The starting design is a small helical protein of 86 residues, modelled against a bacterial TNase-like domain-containing protein. Every structure and outcome described here is a computed prediction, and none has been checked in the laboratory.

Target sequence: MLLLTAIVGLSACSHQTAPSGDGVIVSVADGDTVEVRINGHKEKVRLIGVDTPETVHPTKPVGCYGLEASAFTKHLLPPGTKVRLVRDAEARDYYNRLLAYVYRSSDSYFVNLELVRLGYGVPLNIEPNSAHRQEFVDAAFTAQQAQLGLWGACHG

Starting design: MDPFKAPDVREFLRAQIDYLEAYIKFLETDGVSAEEIRRAIEEFEREVERFAEKHGVDIDEDLSPEDREKLEKLKKKIEELKKKVQ

Folding the sequences together gives this model.
């Protein structure tokens, strides 16, 4: 009777790569935040590793390049788009949003990273979700050198 | 698939119209509420107005004929959906 609980407990303590989760885009809230239907439920998903300029904050003005970043994410992930959500070490933030790397199912386009590579956002590393930290840093450096997106448009 | 490039007004407007079209098609298959339809329309209008104000743009003058026709069809579809979900 006690052996089954020990096995379940060991599995729950794993910090392995999060299993793949199939989902469908419901909406885009801003450049780094989307709603996804996964396992029959709507989840607010915050894209790991990237911070796009704010567009929907109740007390802050729209950030430079925020409308552009939001529009780009909408272009990449229109409602009905099939995606694959990949967890890192921590699955949810303080606000109970799902933390994920988001790939389009059709072509494996890595949305989080490409936002940084194209200058729509900057790297945001929050431990323990650091599996791709160096990729985000390298992408941002390249975007900055090429003056892409916010790097060319925002001076201040 | 191409990255949106600011400050291309026509590309921004097209992206917003295409997004709204995809959202309306998604609502037709998902069976969502009238509140979700209203929220989507209000968000579309807000985003377009913010962009137009930022760049000094007149939406009615800068919209291509193709995009204008698509938007008119979407408005009709939205009215149909509003009637179905009430």
């Amino acid at each position: 009777m006690l052996l089954l609980t020990a096995i379940v407990g060991l599995s729950a303590c794993s910090h392995q790569t999060a299993p793949s989760g199939d989902g469908v885009i419901v909406s885009v809230a801003d450049g780094d935040t989307v709603e996804v239907r996964i396992n029959g439920h709507k989840e607010k998903v915050r894209l790991i590793g990237v911070d796009t300029p704010e567009t929907v904050h109740p007390t802050k003005p729209v950030g430079c390049y925020g409308l552009e970043a939001s529009a780009f994410t909408k272009h990449l992930l229109p409602p009905g788009t099939k995606v694959r959500l990949v967890r890192d070490a921590e699955a949810r933030d303080y606000y109970n949003r799902l933390l994920a790397y988001v790939y389009r199912s059709s072509d494996s386009y890595f949305v989080n990273l490409e936002l940084v590579r194209l200058g729509y956002g900057v790297p945001l590393n929050i431990e323990p979700n650091s599996a791709h930290r160096q990729e985000f840093v390298d992408a941002a450096f390249t975007a900055q050198q090429a003056q892409l997106g916010l790097w060319g448009a925002c001076h201040g | 698939m191409d990255p949106f490039k600011a400050p291309d007004v026509r590309e921004f407007l097209r992206a917003q119209i295409d997004y709204l079209e995809a959202y309306i098609k998604f609502l037709e298959t998902d069976g969502v509420s009238a509140e979700e339809i209203r929220r989507a329309i209000e968000e579309f209008e807000r985003e377009v107005e913010r962009f137009a104000e930022k760049h000094g743009v007149d939406i009615d003058e800068d919209l291509s004929p193709e995009d204008r026709e698509k938007l008119e069809k979407l408005k009709k579809k939205i009215e149909e959906l509003k009637k179905k979900v009430q």

The binder's first helix lays Phe12 against the target's Ala71, and Tyr19, Tyr23 and Phe26 around the target's Pro79. Its second helix reaches the target's Leu67 and Glu68, while its N-terminal loop rests on the target's Tyr65, Phe72 and Leu118. Each round alters the running best, which is at first this design, and is compared with it.

Round 1 puts phenylalanine in place of Tyr23, which is predicted to impair binding severely. The tyrosine lies against the target's Pro79, whereas the variant cannot be placed on the target with confidence. Only a hydroxyl is removed, so a polar group may matter here, although the contacts show no hydrogen bond for it.

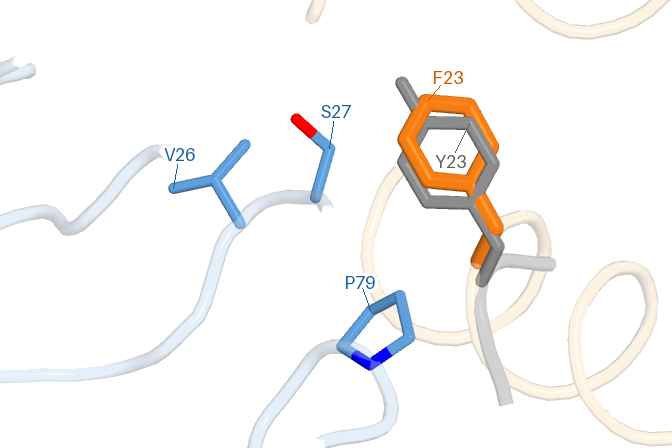
Phenylalanine in place of Tyr23 near the target's Val26, Ser27 and Pro79, with the old side chain gray, the new one orange and target residues blue. The close-ups each come from a single predicted structure, whose polar contacts are dashed; the text counts only contacts that most of the models share.

In round 2, methionine in place of Glu47 is also predicted to impair binding severely. This second-helix glutamate only grazes the target's Leu67, Ser70 and Lys74, yet without it no reliable binding mode emerges. Losing a negative charge near the lysine is a plausible cause.

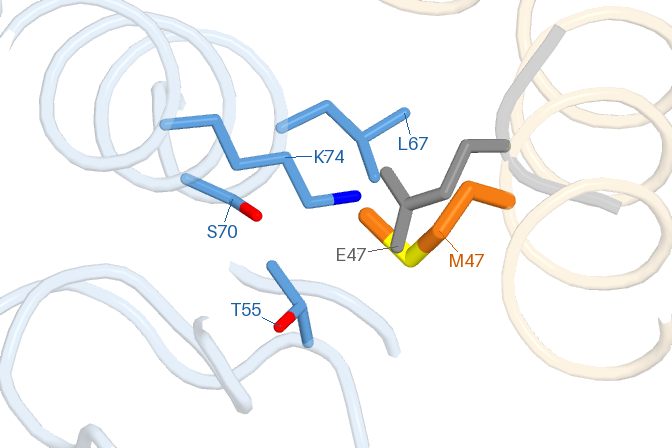
Methionine in place of Glu47, with the target's Leu67, Ser70 and Lys74.

Round 3 tries aspartate in place of Gln16, on the first helix, and is predicted to impair binding. The glutamine hydrogen-bonds to the target's Lys74, which the shorter aspartate hardly reaches. The binder's Glu47 picks up a salt bridge to that lysine, but its Arg50 loses hold of the target's Thr55 and Val62. The starting design stays ahead.

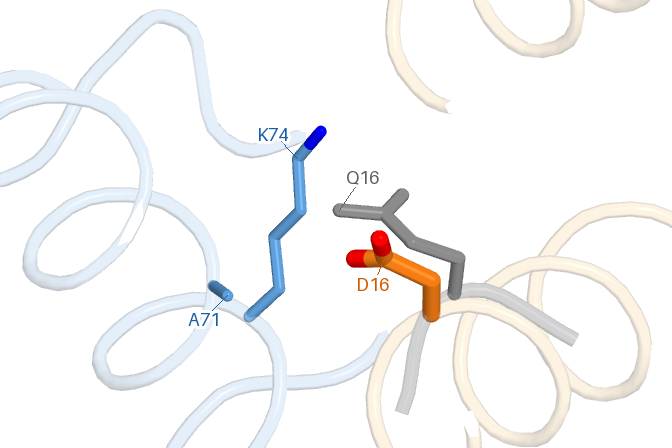
Aspartate in place of Gln16, with the target's Ala71 and Lys74.

Round 4 combines aspartate in place of Glu47 with asparagine in place of Asp60, and the pair is predicted to improve binding. Where the glutamate merely brushed the target's Lys74, the aspartate forms a salt bridge. Binder position 60, in a loop, makes no lasting contact either way. The bridge is the likelier explanation, though neither change is tried alone, and both enter the running best.

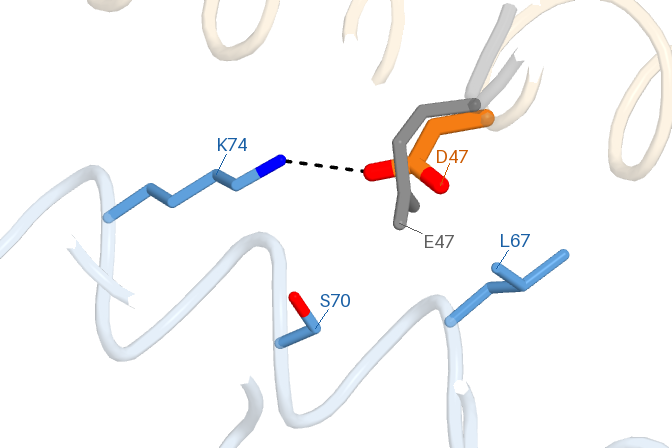
Aspartate in place of Glu47, with the target's Leu67, Ser70 and Lys74.

Round 5 brings threonine in place of Asp8 and histidine in place of Tyr23, which together are predicted to improve binding. Binder loop position 8 stays clear of the target, and histidine keeps a ring with polar atoms against the target's Pro79. The binder's Phe12 shifts from the target's Leu67 toward Glu68 and Tyr120, while the binder's Gln16 and Asp30 lose their polar links. These contacts do not clearly explain the gain. Both changes are carried forward.

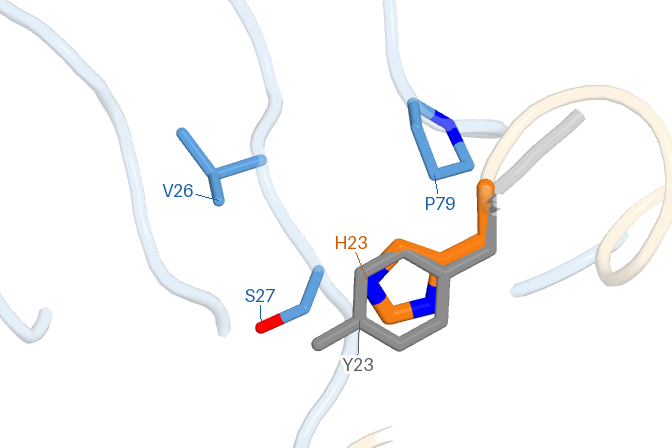
Histidine in place of Tyr23, with the target's Val26, Ser27 and Pro79.

With threonine in place of His23 and aspartate in place of Lys54, round 6 is predicted to leave binding about the same. Threonine scarcely meets the target's Pro79, and on the second helix a salt bridge to the target's Glu68 gives way to neighbouring negative charges. The binder's Asp30 regains its bridge to the target's Arg37, perhaps compensating, though other contacts lapse. Neither change is kept.

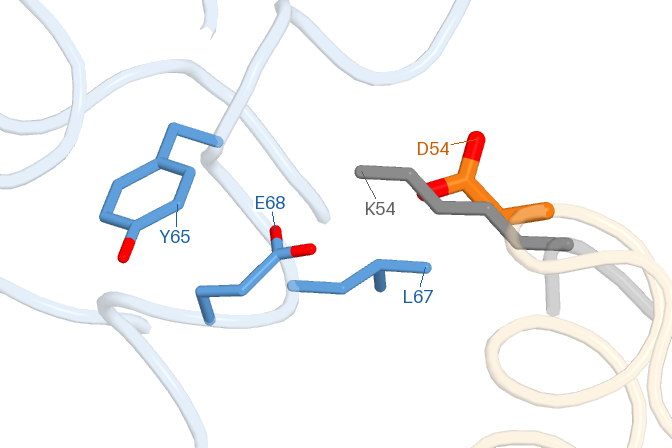
Aspartate in place of Lys54, with the target's Tyr65, Leu67 and Glu68.

Round 7, with arginine in place of Ala22 and asparagine in place of Lys54, is predicted to impair binding. The arginine reaches from the first helix onto the target's Pro78, which alanine only skimmed. Asparagine loses the bridge to the target's Glu68 and most contact with Leu67. Round 6 tolerated losing that bridge, so weaker packing or the arginine may be responsible. Both changes are dropped.

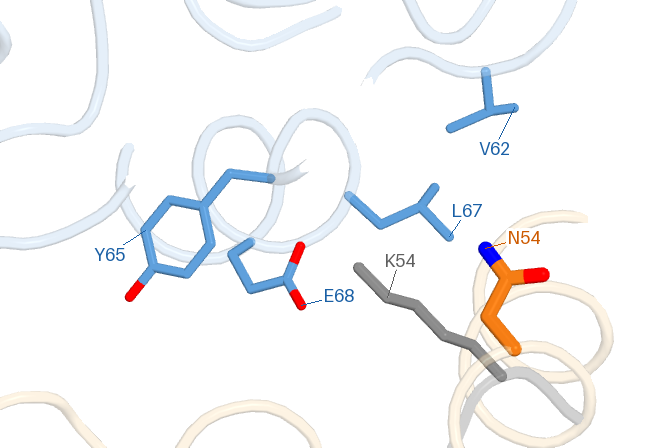
Asparagine in place of Lys54, with the target's Tyr65, Leu67 and Glu68.

Round 8 introduces glutamine in place of Phe12 and isoleucine in place of Ala22, and is predicted to impair binding sharply. The phenylalanine covers the target's Glu68, Ala71 and Tyr120, but the variant has no trustworthy placement. A polar amide may be a poor substitute for that ring, or isoleucine may crowd the target's Pro78 and Pro79.

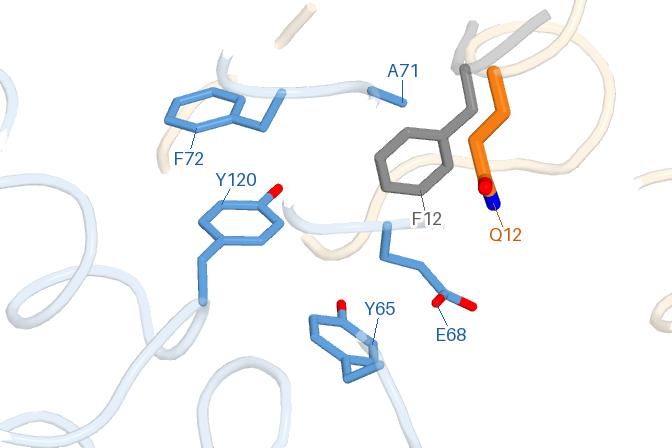
Glutamine in place of Phe12, with the target's Glu68, Ala71 and Tyr120.

In round 9, phenylalanine in place of Tyr19 and glutamate in place of Phe26 are predicted to impair binding severely. The binder's Tyr19 nestles among the target's Val28, Lys74, Pro78 and Pro79 and hydrogen-bonds to the Val28 backbone, while its Phe26 covers the target's Val26, Pro79 and Gly80. The variant's position is uncertain. Removing the hydroxyl or putting a charge on a nonpolar patch could each account for this.

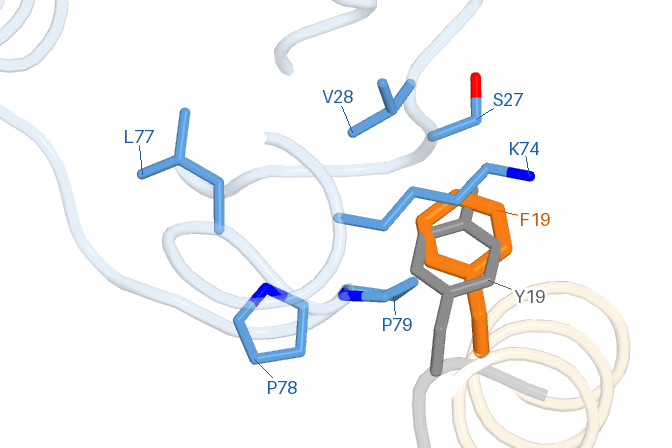
Phenylalanine in place of Tyr19, with the target's Val28, Lys74, Pro78 and Pro79.

Round 10 pairs glutamine in place of Tyr19 with alanine in place of Asp47, and the predicted effect is again to impair binding greatly. No dependable complex results. Glutamine can hydrogen-bond but lacks the ring's breadth and reach, and alanine cannot form a salt bridge with the target's Lys74. Either loss could be decisive.

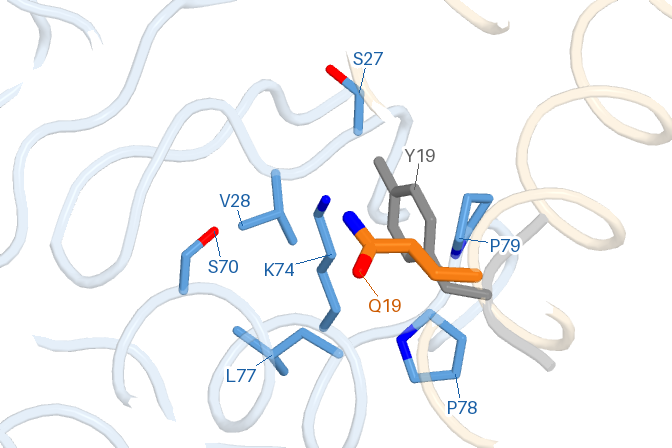
Glutamine in place of Tyr19, overlaid on the earlier design's pose, with the target's Val28, Lys74 and Pro79.

Serine in place of Ala6 and lysine in place of Arg46, in round 11, leave predicted binding essentially unchanged. The serine gives the binder's N-terminal loop a new hydrogen bond to the backbone of the target's Gly149, and the lysine gives up a faint contact with the target's Val56. An exposed hydrogen bond may add little, since water offers the same. The running best stands.

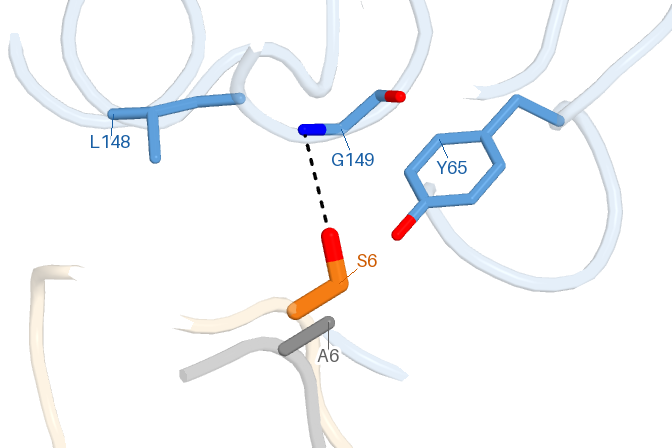
Serine in place of Ala6, with the target's Tyr65, Leu148 and Gly149.

Round 12 places leucine in place of Arg50, a change predicted to improve binding. The arginine hydrogen-bonds to the backbone of the target's Thr55 and leans on Leu67, whereas leucine only lightly meets the target's Val62 and Leu67. Meanwhile the binder's Phe12 and Gln16 lose some packing, but its Pro3, Ala6 and Pro7 gain contacts with the target's Tyr120, Tyr65 and Glu68, respectively. The benefit may therefore be indirect, with a smaller, uncharged side chain letting the binder settle differently. Leucine joins the running best.

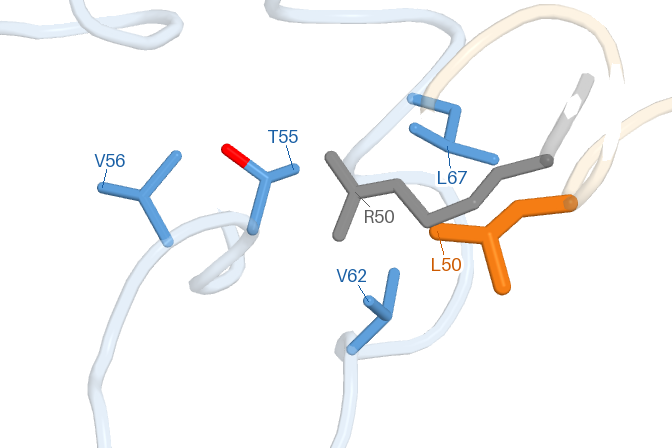
Leucine in place of Arg50, with the target's Thr55, Val62 and Leu67.

Round 13 uses valine in place of Tyr19 and isoleucine in place of Asp30, and is predicted to impair binding drastically. The variant finds no convincing seat. Valine offers neither a ring nor a hydroxyl to the target's Val28, and isoleucine cannot pair with the target's Arg37. That salt bridge was lost in round 5 despite a predicted gain, which makes the missing tyrosine the stronger suspect.

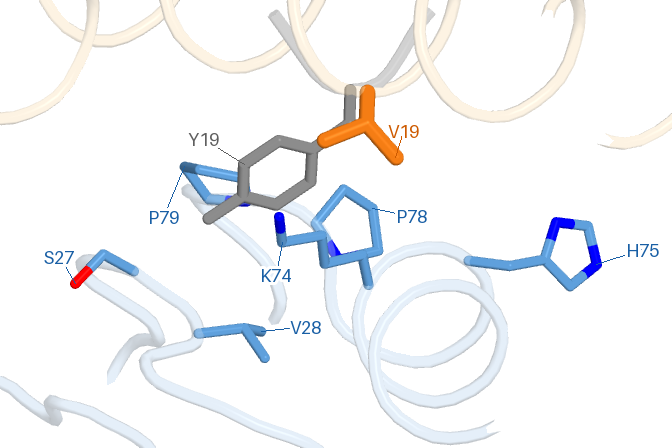
Valine in place of Tyr19, overlaid on the earlier design's pose, with the target's Val28, Lys74 and Pro79.

In round 14, valine in place of Phe26 is predicted to impair binding. The ring spans the target's Val24, Val26, Pro79 and Gly80, but valine retains only the target's Val26 and Pro79, and the binder's Tyr19 slips off the target's Pro78. This patch appears to need size as well as hydrophobicity, so phenylalanine stays.

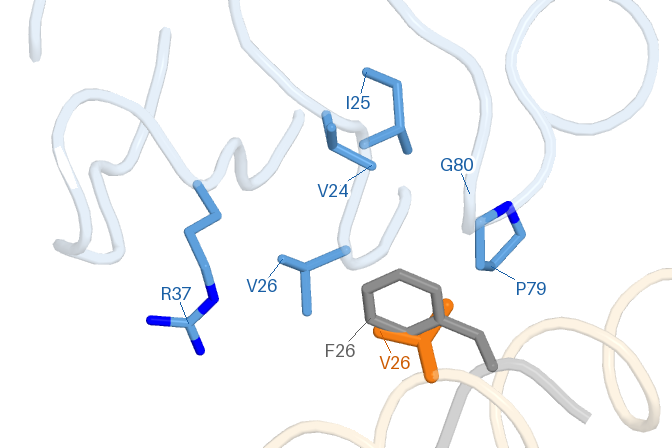
Valine in place of the binder's Phe26, with the target's Val24, Val26, Pro79 and Gly80.

Round 15 tests alanine in place of His23, which is predicted to impair binding. The methyl group hardly reaches the target's Pro79, where histidine sits snugly, and histidine is retained. Threonine made similarly little contact in round 6 and was tolerated alongside another change. Together with round 1, this suggests that polarity counts here more than bulk alone.

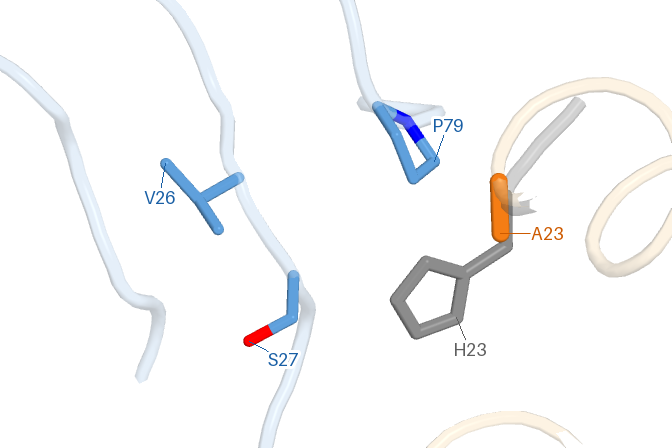
Alanine in place of His23, with the target's Val26, Ser27 and Pro79.

For round 16, isoleucine in place of Ala6 and leucine in place of Val85 are predicted to impair binding. Isoleucine keeps the contact with the target's Tyr65 and adds Ala153, while binder position 85, on the third helix, stays off the interface. However, the binder's Met1 leaves the target's His75, and its Pro3 leaves the target's Phe72 and Tyr120. The added bulk may displace the loop, and neither change is adopted.

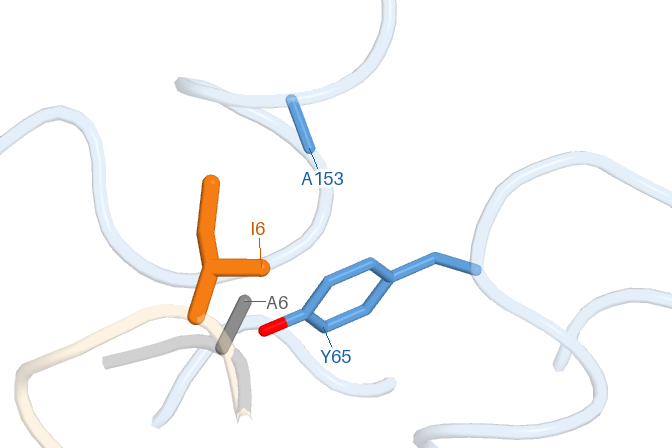
Isoleucine in place of Ala6, with the target's Tyr65 and Ala153.

The best design overall comes from round 12 and carries Thr8, His23, Asp47, Leu50 and Asn60. It has a confidently modelled interface and is predicted to bind far better than the starting design.

Final design: MDPFKAPTVREFLRAQIDYLEAHIKFLETDGVSAEEIRRAIEEFERDVELFAEKHGVDINEDLSPEDREKLEKLKKKIEELKKKVQ

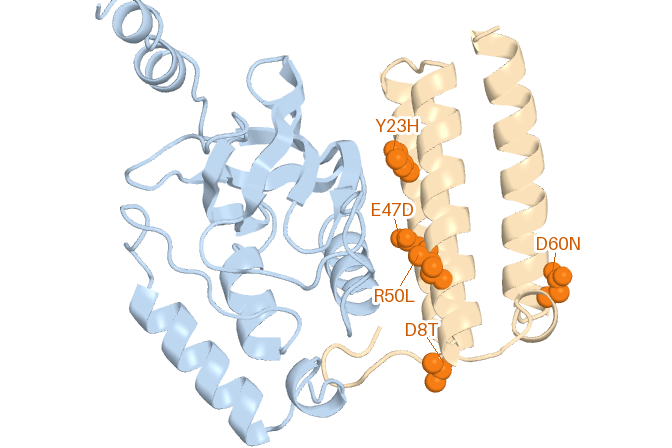
The whole final complex, with the target pale blue, the binder pale orange and side chains that differ from the start as orange spheres.

Against this target, the predictions favor a first helix that presents a large hydrophobic ring at position 26 to the target's strand residues Val24 and Val26, and a polar side chain, such as histidine, at position 23 beside the target's Pro79. They also favor keeping the binder's Tyr19, which reaches the target's Val28 backbone, and Phe12, which lies on the target's Ala71, although these were only ever replaced alongside other changes. On the second helix, they favor an acid at position 47 facing the target's Lys74, with aspartate in the best design, and leucine over arginine at position 50. A small residue at binder position 6 appears to suit the loop's fit against the target.

The changes to avoid are those that shrink the binder's aromatic contacts, make position 23 wholly nonpolar, put aspartate at position 16 or remove the charge at position 47. The outlying salt bridges to the target's Arg37, Lys42 and Glu68 look more negotiable, and an added contact does not by itself mean better predicted binding.